User: This antibody Fv covers a patch of a rubredoxin-like domain-containing protein where aspartate-rich loops lie beside hydrophobic strand residues.

Target: MSFPLDLDGFLRRECPHCEQEFKWHHGKTEEAPQDFVYPDVHWCPLCGQSAAIDQWWTPTQLDYQRAVVVGPLMDQVADELFSGISDSKNFKVTRASSRREVPDPLVEPDDMIIVEPPCHPWEPVKVDDDAKAPYFCLICGASFTV

Starting Fv: VH: QVQLQESGPGLVKPSETLSLTCTVSGFSLTSQHTHWVRQAPGKGLEWLGVISRYGNKHYNTPFTSRLTISVDTSKNQFSLKLSSVTAADTAVYYCARSEHSAFAHWGQGTLVTVSS VL: EIVLTQSPDFQSVTPKEKVTITCRASQSVSKFLHWYQQKPDQSPKLLIKHISTLLSGIPSRFSGSGSGTDFTLTINSLEAEDAATYYCQQTLSYPYTFGQGTKLEIK

In silico complex, binder last:
Amino acid sequence: MSFPLDLDGFLRRECPHCEQEFKWHHGKTEEAPQDFVYPDVHWCPLCGQSAAIDQWWTPTQLDYQRAVVVGPLMDQVADELFSGISDSKNFKVTRASSRREVPDPLVEPDDMIIVEPPCHPWEPVKVDDDAKAPYFCLICGASFTV
Amino acid sequence: QVQLQESGPGLVKPSETLSLTCTVSGFSLTSQHTHWVRQAPGKGLEWLGVISRYGNKHYNTPFTSRLTISVDTSKNQFSLKLSSVTAADTAVYYCARSEHSAFAHWGQGTLVTVSS
Amino acid sequence: EIVLTQSPDFQSVTPKEKVTITCRASQSVSKFLHWYQQKPDQSPKLLIKHISTLLSGIPSRFSGSGSGTDFTLTINSLEAEDAATYYCQQTLSYPYTFGQGTKLEIK
Repeated sequence: MSFPLDLDGFLRRECPHCEQEFKWHHGKTEEAPQDFVYPDVHWCPLCGQSAAIDQWWTPTQLDYQRAVVVGPLMDQVADELFSGISDSKNFKVTRASSRREVPDPLVEPDDMIIVEPPCHPWEPVKVDDDAKAPYFCLICGASFTV
Repeated sequence: QVQLQESGPGLVKPSETLSLTCTVSGFSLTSQHTHWVRQAPGKGLEWLGVISRYGNKHYNTPFTSRLTISVDTSKNQFSLKLSSVTAADTAVYYCARSEHSAFAHWGQGTLVTVSS
Repeated sequence: EIVLTQSPDFQSVTPKEKVTITCRASQSVSKFLHWYQQKPDQSPKLLIKHISTLLSGIPSRFSGSGSGTDFTLTINSLEAEDAATYYCQQTLSYPYTFGQGTKLEIK
């Protein structure tokens, strides 16, 4: 399962602390130093607070993941279990036959501006143009302006 | 403020390659991608494609085999090449810059006529 | 591909009257719907972004409304200089698309 990226390969994120949206680049940029290693936390570019890498999903992304991945997987598991049970009971078991309708693929509009931290310029983020400075480096949390 | 100017030959022969350059000057923190749009005489606007300052691009479906959009960041120039042209490619060609996806800045346009 | 259909294609209007132009999308475009004005021999000019946000320097007689698939550009008191062709555009997803245009003329 992958979520859509914008034209430059940026992934939409939501800060678990301030709930503001921004984007970070999916994977290393080509400008990254060869010895660069991602930290185990990221800092919010807008509020400067940190969280583990897996805590930045938007509600829309989580809802889509449930509709597309979790739902069909649970249907498949139920099908396997149901088939075994129905053979042993000498009764007609009718499962709910409707499966979840697959939602349309998400899209990621090109709606944000790039800001580059001076300390880690190979890890820019995209923010809304009305976001107020100072910004914070995704990688180290240092504040900066543009 | 961002300003754009298209340049290139105004006349191209059929089957040849149409080649245009968009020179961008000025600065805006909110100006993002360069787009190419064309307009045949008396017709509507047709989006051709987009390129970022990093060279990432997307072409409109009918043009994927004939269109090349590129950037030369040292000259702040964006180029369009459209191969194998016909009379149907006669149009005014615009470059534009987006802000929050809307096209906030447009060049003045350049007419390209495809004729023998 | 998201198709935008404008209505009407053409309208002849008396000055000072209210003008309404509609744009219907073949699927939801969220807020990514914009309006442009193009006068003869000129480049398009962005009037309204994201349904209803009026650009700086655009007269307040212009307004936009709508949601999802149905959008409207309104000119509350038409002026002679508003004679032009108007286009809607979606930028939710590639390929970006424009409506076919609505030409306004002064009676």

How do they meet?

Model: Every structure and ranking here comes from computation, not from experiment. Numbering is sequential along each chain; binder residues carry VH or VL, and the rest are the target's.

VH Ser52 and Asn56 hydrogen-bond to the target's Asp8, and VH Tyr54 lies against Ile114. VH His100 bonds to Asp129 and the Asp111 backbone. VL Phe32 covers Pro109 and Asp111, while VL Tyr94 bonds to Asp110. Each candidate is built on and compared with the template, the best design so far.

User: What does VH R53Q + VL S30E do?

Model: It ranks better and becomes the template. VH Arg53 only grazes Ile114, and glutamine makes no lasting contact, nor does either residue at VL 30. VH His100 also loses its bond to the Asp111 backbone, so the contacts do not explain the gain.

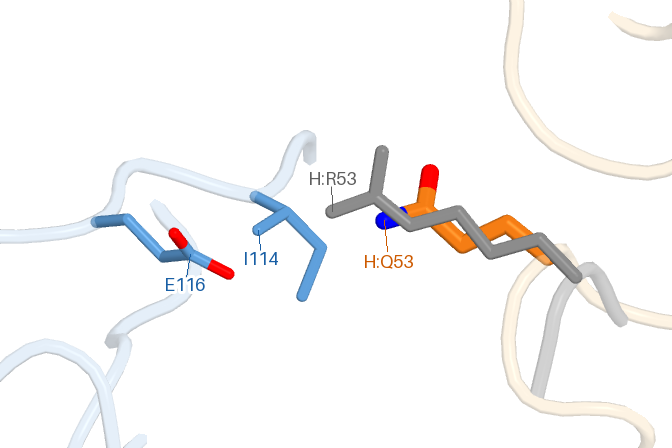
VH R53Q near Ile114 and Glu116, with the old side chain gray, the new one orange and target residues blue. Throughout, dashed lines are the polar contacts of just the one model drawn; some don't hold up in repeat predictions, and the text doesn't count them.

User: And VH V50E + VH S52Y + VL F32L?

Model: That is a large predicted loss. In the template, VH Val50 touches Leu7, VH Ser52 bonds to Asp8 and VL Phe32 covers Pro109 and Asp111. The candidate cannot be placed reliably, so its contacts are unknown. A bulky ring or an added acid near Asp8 may be unwelcome.

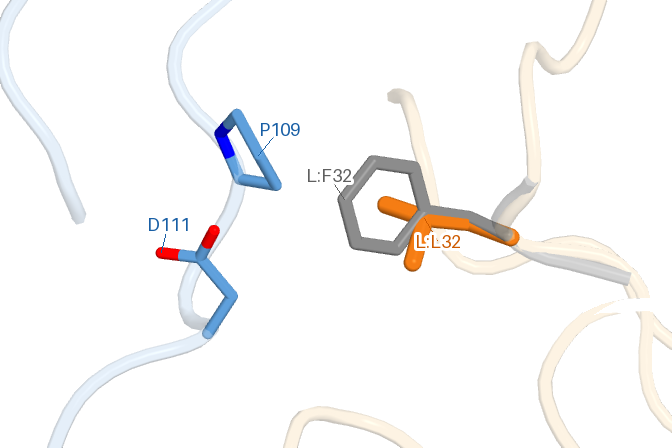
VL F32L, overlaid on the template's pose, with Pro109 and Asp111.

User: How does VH Y54Q + VL F32S + VL T91I fare?

Model: It ranks far worse. VH Gln54 only skims Asp8 and Ile114, where tyrosine rests firmly, and VL Ser32 gives up Pro109 and Asp111. VL 91 remains marginal. Elsewhere, VH Thr30 leaves Asp129 and VH His33 loses a bond to Asp110. Removing both rings probably costs too much packing.

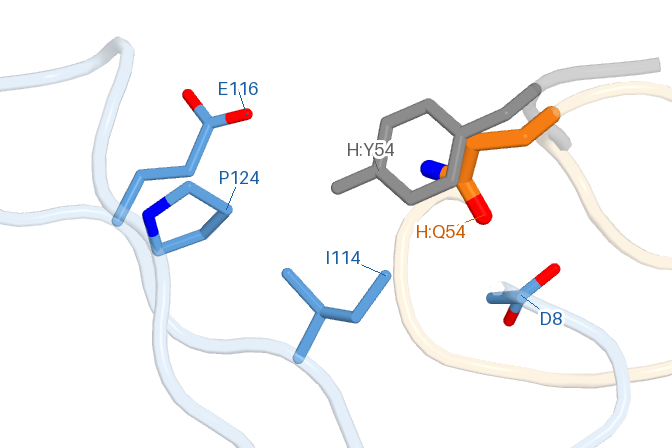
VH Y54Q with Asp8, Ile114, Glu116 and Pro124.

User: What about VH Y54F + VL L92R + VL Y96V?

Model: The prediction is a large loss. VH Phe54 keeps the packing against Asp8 and Ile114, and VL Arg92 adds a bond to the Val107 backbone. However, VL 96 loses its faint contact with Asp110, and VL Tyr94 leaves Leu7. Shrinking VL Tyr96 might undermine its loop, but the contacts give no clear cause.

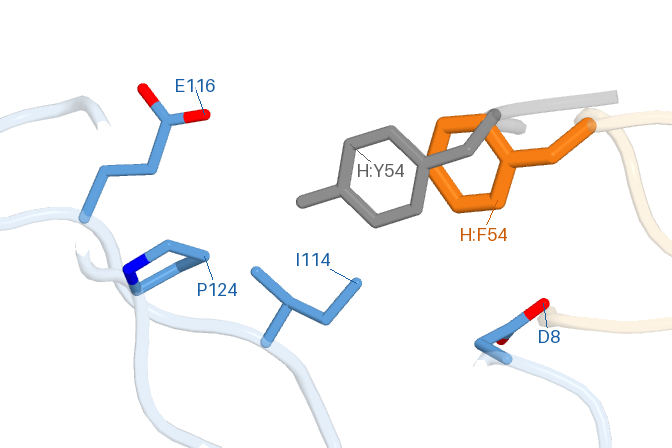
VH Y54F with Asp8, Ile114, Glu116 and Pro124.

User: And VH N56A + VL S93Y?

Model: This pair ranks much worse. VH Ala56 still touches Leu7 but cannot keep asparagine's bond to Asp8, while VL Tyr93 meets Val107 as serine does. VH His33 switches its bond from Asp110 to Asp8, VH Ser101 gains a backbone bond to Asp110, and VL Tyr94 leaves Leu7. Either change could be responsible.

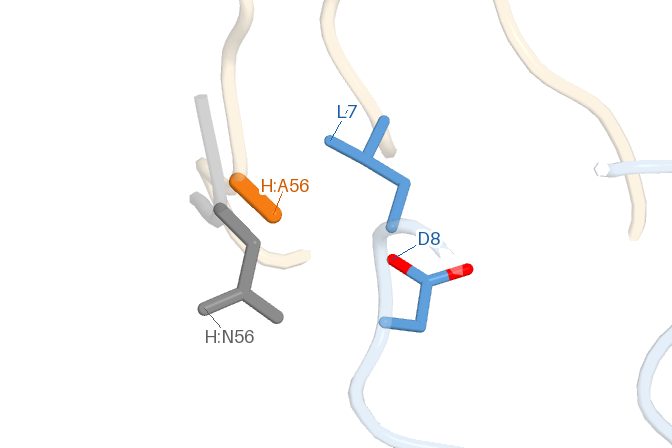
VH N56A beside Leu7 and Asp8.

User: What happens with VH H100G alone?

Model: It gives a predicted gain and is carried forward. Histidine in this CDR-H3 position presses against Asp129 and bonds to it, whereas glycine just brushes Asp111 and Asp129. VL Lys49 now forms a salt bridge with Asp129, suggesting that removing the ring admits a charged partner. Meanwhile VH His33 trades its bond to Asp110 for one to Asp8, and VL Ser93 leaves Val107.

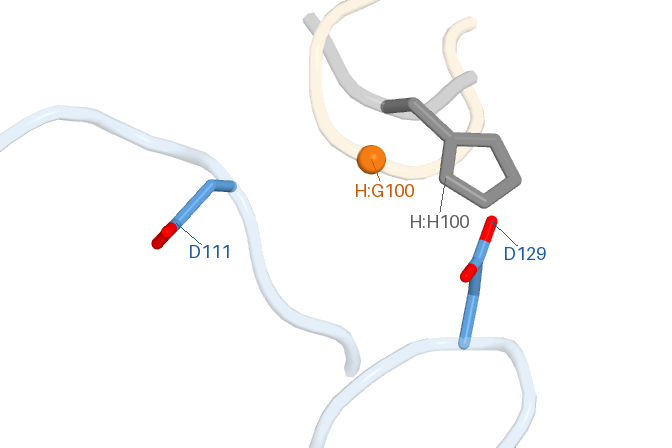
VH H100G with Asp111 and Asp129.

User: And VH Q32A?

Model: It ranks about the same, so the template stays. Alanine loses glutamine's contact with Ile113, while VH Ser101 settles against Asp111. That CDR-H1 contact appears dispensable.

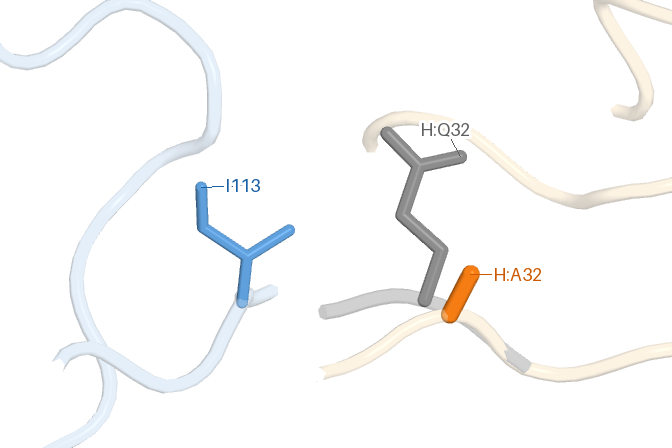
VH Q32A beside Ile113.

User: What comes of VH S31G + VH S101D + VL Y94K?

Model: The ranking hardly moves. VL Lys94 replaces tyrosine's hydrogen bond to Asp110 with a salt bridge, VH Asp101 sits closer against Asp111, and VH Gly31 newly skims Met112 through Ile114. An extra acid beside this acidic loop may offset the salt bridge, though the effects cannot be separated.

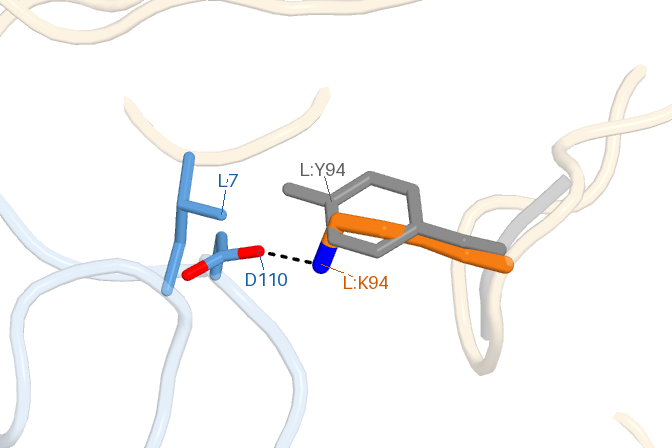
VL Y94K with Leu7 and Asp110.

User: How about VH E99N?

Model: There is no real predicted difference. Glutamate only grazes Asp129, and asparagine grazes both it and Ile113, while VH Ser101 gains contact with Asp111. Removing so peripheral a charge seems to matter little.

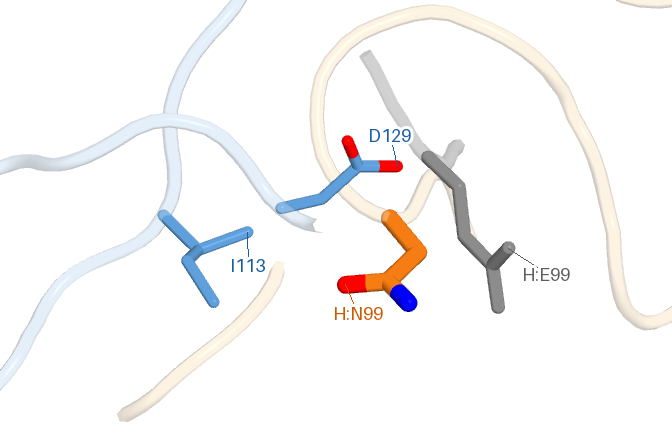
VH E99N with Ile113 and Asp129.

User: And VH H33D?

Model: It ranks level with the template. Histidine touches Leu7 and Asp110 and bonds to Asp8; aspartate instead puts a negative charge near both acids. New packing, of VH Gln53 against Ile114 and VH Tyr54 against Phe10, may compensate for the expected repulsion.

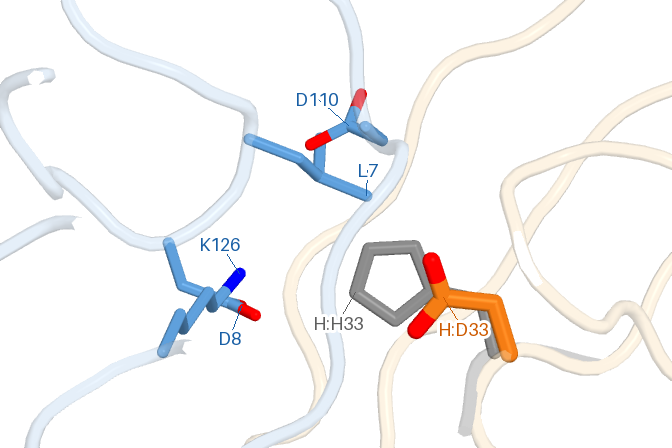
VH H33D with Leu7, Asp8, Asp110 and Lys126.

User: What does VH G100W + VH S101K give?

Model: A large predicted loss. The template's small residues lie lightly against Asp110, Asp111 and Asp129, and no trustworthy pose emerges for their replacements. Lysine suits the local charge in principle, but together these long side chains may crowd CDR-H3.

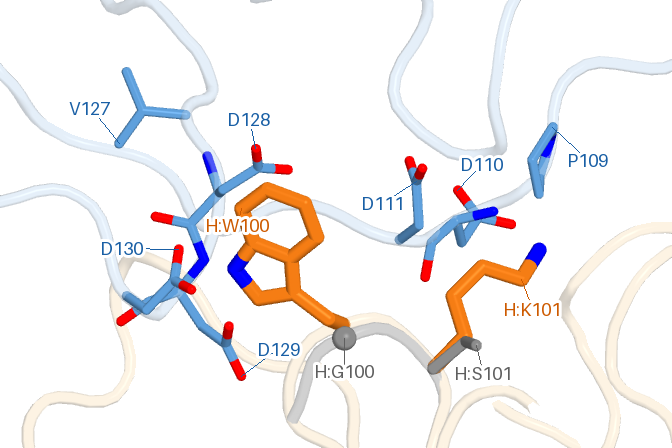
VH G100W + VH S101K, overlaid on the template's pose, with Pro109 to Asp111 and Val127 to Asp130.

User: And VH N56R + VH E99V?

Model: The candidate roughly ties the template. VH Arg56 stays against Leu7 and exchanges asparagine's bond to Asp8 for one to the Leu7 backbone. VH Val99 meets Asp129 more fully than glutamate does. These look like even trades.

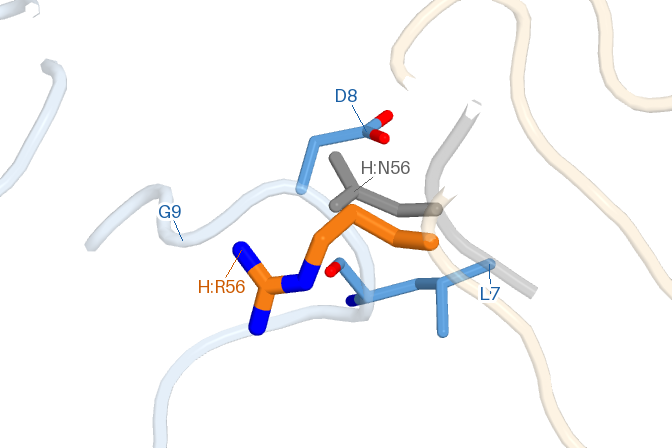
VH N56R with Leu7, Asp8 and Gly9.

User: How does VH H33N + VH Y54L + VL F32Y compare?

Model: It ranks better, and all three changes enter the template. VL Tyr32 keeps the ring against Pro109 and Asp111 and adds a hydrogen bond to Asp111. VH Leu54 preserves the packing against Asp8 and Ile114. VH Asn33 gives up histidine's contacts apart from a trace at Asp110, and VH Val50 leaves Leu7.

VH Gln53 now rests against Ile113 and Ile114 and bonds to the Ile114 backbone. The added hydroxyl and a closer fit to the strand are both plausible causes, but no single change can take the credit.

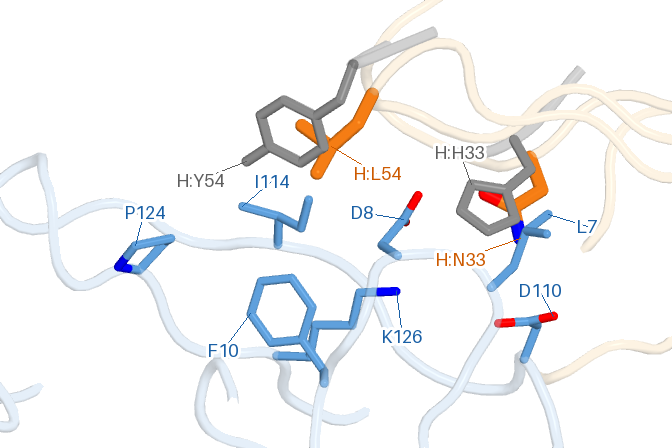
VH Y54L + VH H33N with Leu7, Asp8, Phe10, Asp110 and Ile114.

User: What about VH Q32D + VH G100N?

Model: Neither gain nor loss is predicted. VH Asn100 keeps glycine's backbone bond to Asp129 and adds side-chain bonding and packing, while VL Lys49 gains a salt bridge with Asp130. VH Asp32 still touches Ile113 but replaces VH Glu99 as the acid near Asp129. The extra contacts bring no evident benefit.

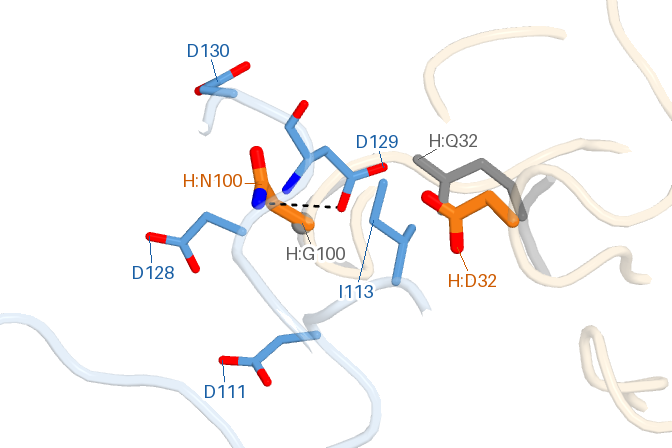
VH G100N + VH Q32D with Asp111, Ile113 and Asp128 to Asp130.

User: And VH N56R + VL Y94H?

Model: It ranks about the same. VH Arg56 keeps Leu7 but loses the bond to Asp8, which finds the VH Leu54 backbone instead. VL His94 bonds to Asp110 as tyrosine does, and its packing shifts from Asp110 to Leu7. Both acids keep partners, which may explain the tie.

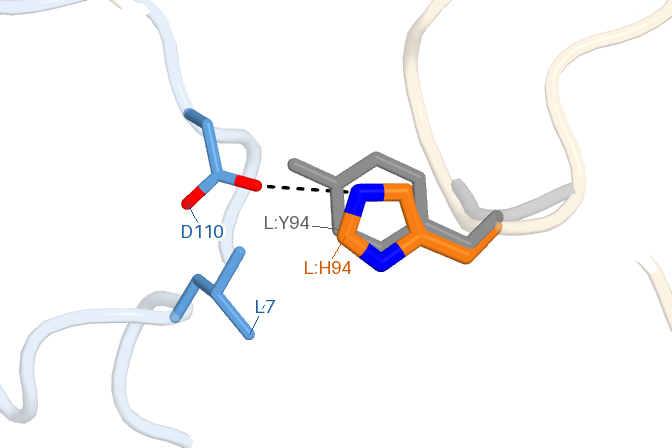
VL Y94H with Leu7 and Asp110.

User: What does VH L29V + VH S101G + VL Y94H do?

Model: The ranking is essentially unchanged. VH 29 makes no lasting target contact either way, and VH Gly101 loosens serine's contact with Asp111. VL His94 again touches Leu7 and keeps the bond to Asp110, so it seems a fair substitute for tyrosine.

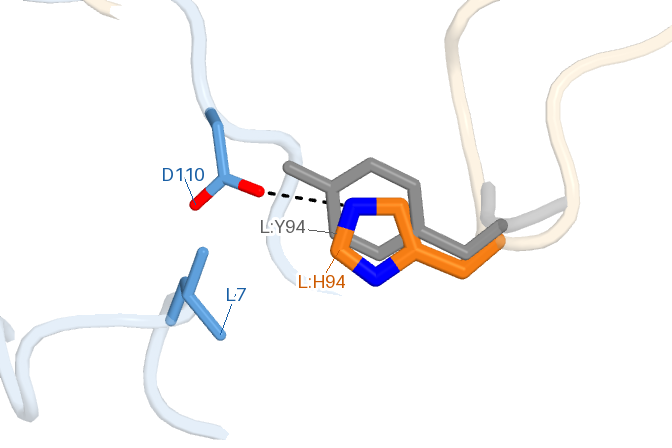
VL Y94H beside Leu7 and Asp110.

User: And VH S52W + VH Q53I + VH S101H?

Model: That ranks far worse. The old residues bond to Asp8, hold Ile113 and Ile114, and touch Asp111, respectively; the candidate's placement is too uncertain to assign new contacts. Crowding and lost hydrogen bonds are possible reasons.

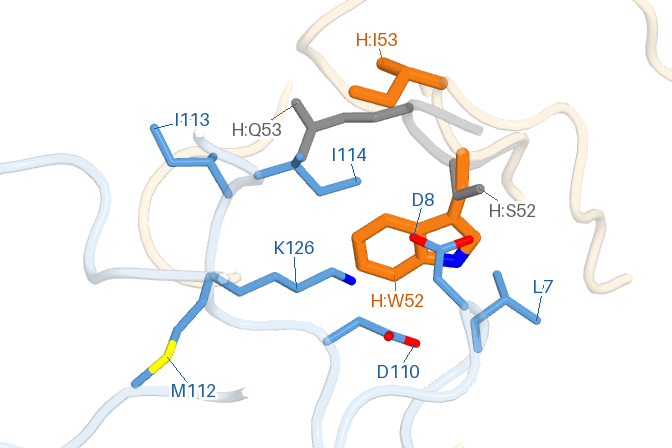
VH Q53I + VH S52W, overlaid on the template's pose, with Leu7, Asp8, Asp110 and Met112 to Ile114.

User: Which design is best overall?

Model: The one carrying VH H33N + VH R53Q + VH Y54L + VH H100G + VL S30E + VL F32Y. It ranks far better than the start, and its interface is predicted with confidence.

Final Fv: VH: QVQLQESGPGLVKPSETLSLTCTVSGFSLTSQNTHWVRQAPGKGLEWLGVISQLGNKHYNTPFTSRLTISVDTSKNQFSLKLSSVTAADTAVYYCARSEGSAFAHWGQGTLVTVSS VL: EIVLTQSPDFQSVTPKEKVTITCRASQSVEKYLHWYQQKPDQSPKLLIKHISTLLSGIPSRFSGSGSGTDFTLTINSLEAEDAATYYCQQTLSYPYTFGQGTKLEIK

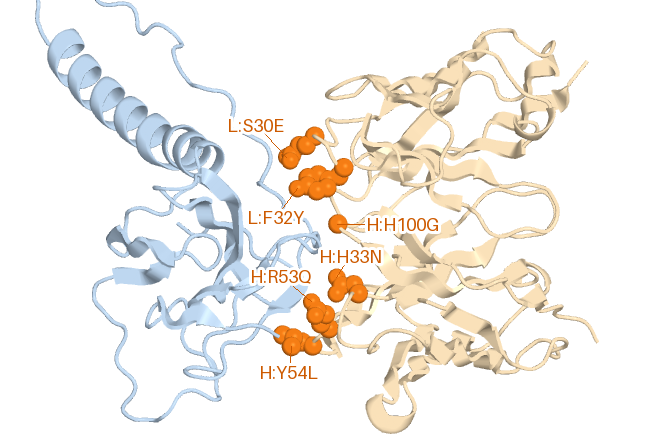
The whole final complex, with the target pale blue, the binder pale orange and side chains that differ from the start as orange spheres.

User: What does this target want from a binder?

Model: The predictions favor hydrogen-bond donors for its aspartates and close packing along its strand. In CDR-H2, that means small, polar VH Ser52 at Asp8, VH Gln53 along Ile113 and Ile114, and a hydrophobic side chain such as VH Leu54 against Ile114. VH Asn56 spans Leu7 and Asp8, though candidates with arginine there hold level.

Along the acidic loop, they favor a ring with a hydroxyl, VL Tyr32, over Pro109 and Asp111. VL 94 supplies a donor to Asp110, with tyrosine, histidine and lysine all appearing acceptable. Near Asp129, glycine outranks histidine at VH 100, the only gain traced to a single change, and asparagine also seems tolerated.

The predictions disfavor combinations that put large rings at VH 52, add bulk at both VH 100 and 101, or strip the packing from VH 54 and VL 32 together. The combinations containing VL L92R + VL Y96V or VH N56A + VL S93Y also rank poorly. All these losses involve several changes at once, so they warn against the combinations more firmly than against any one residue.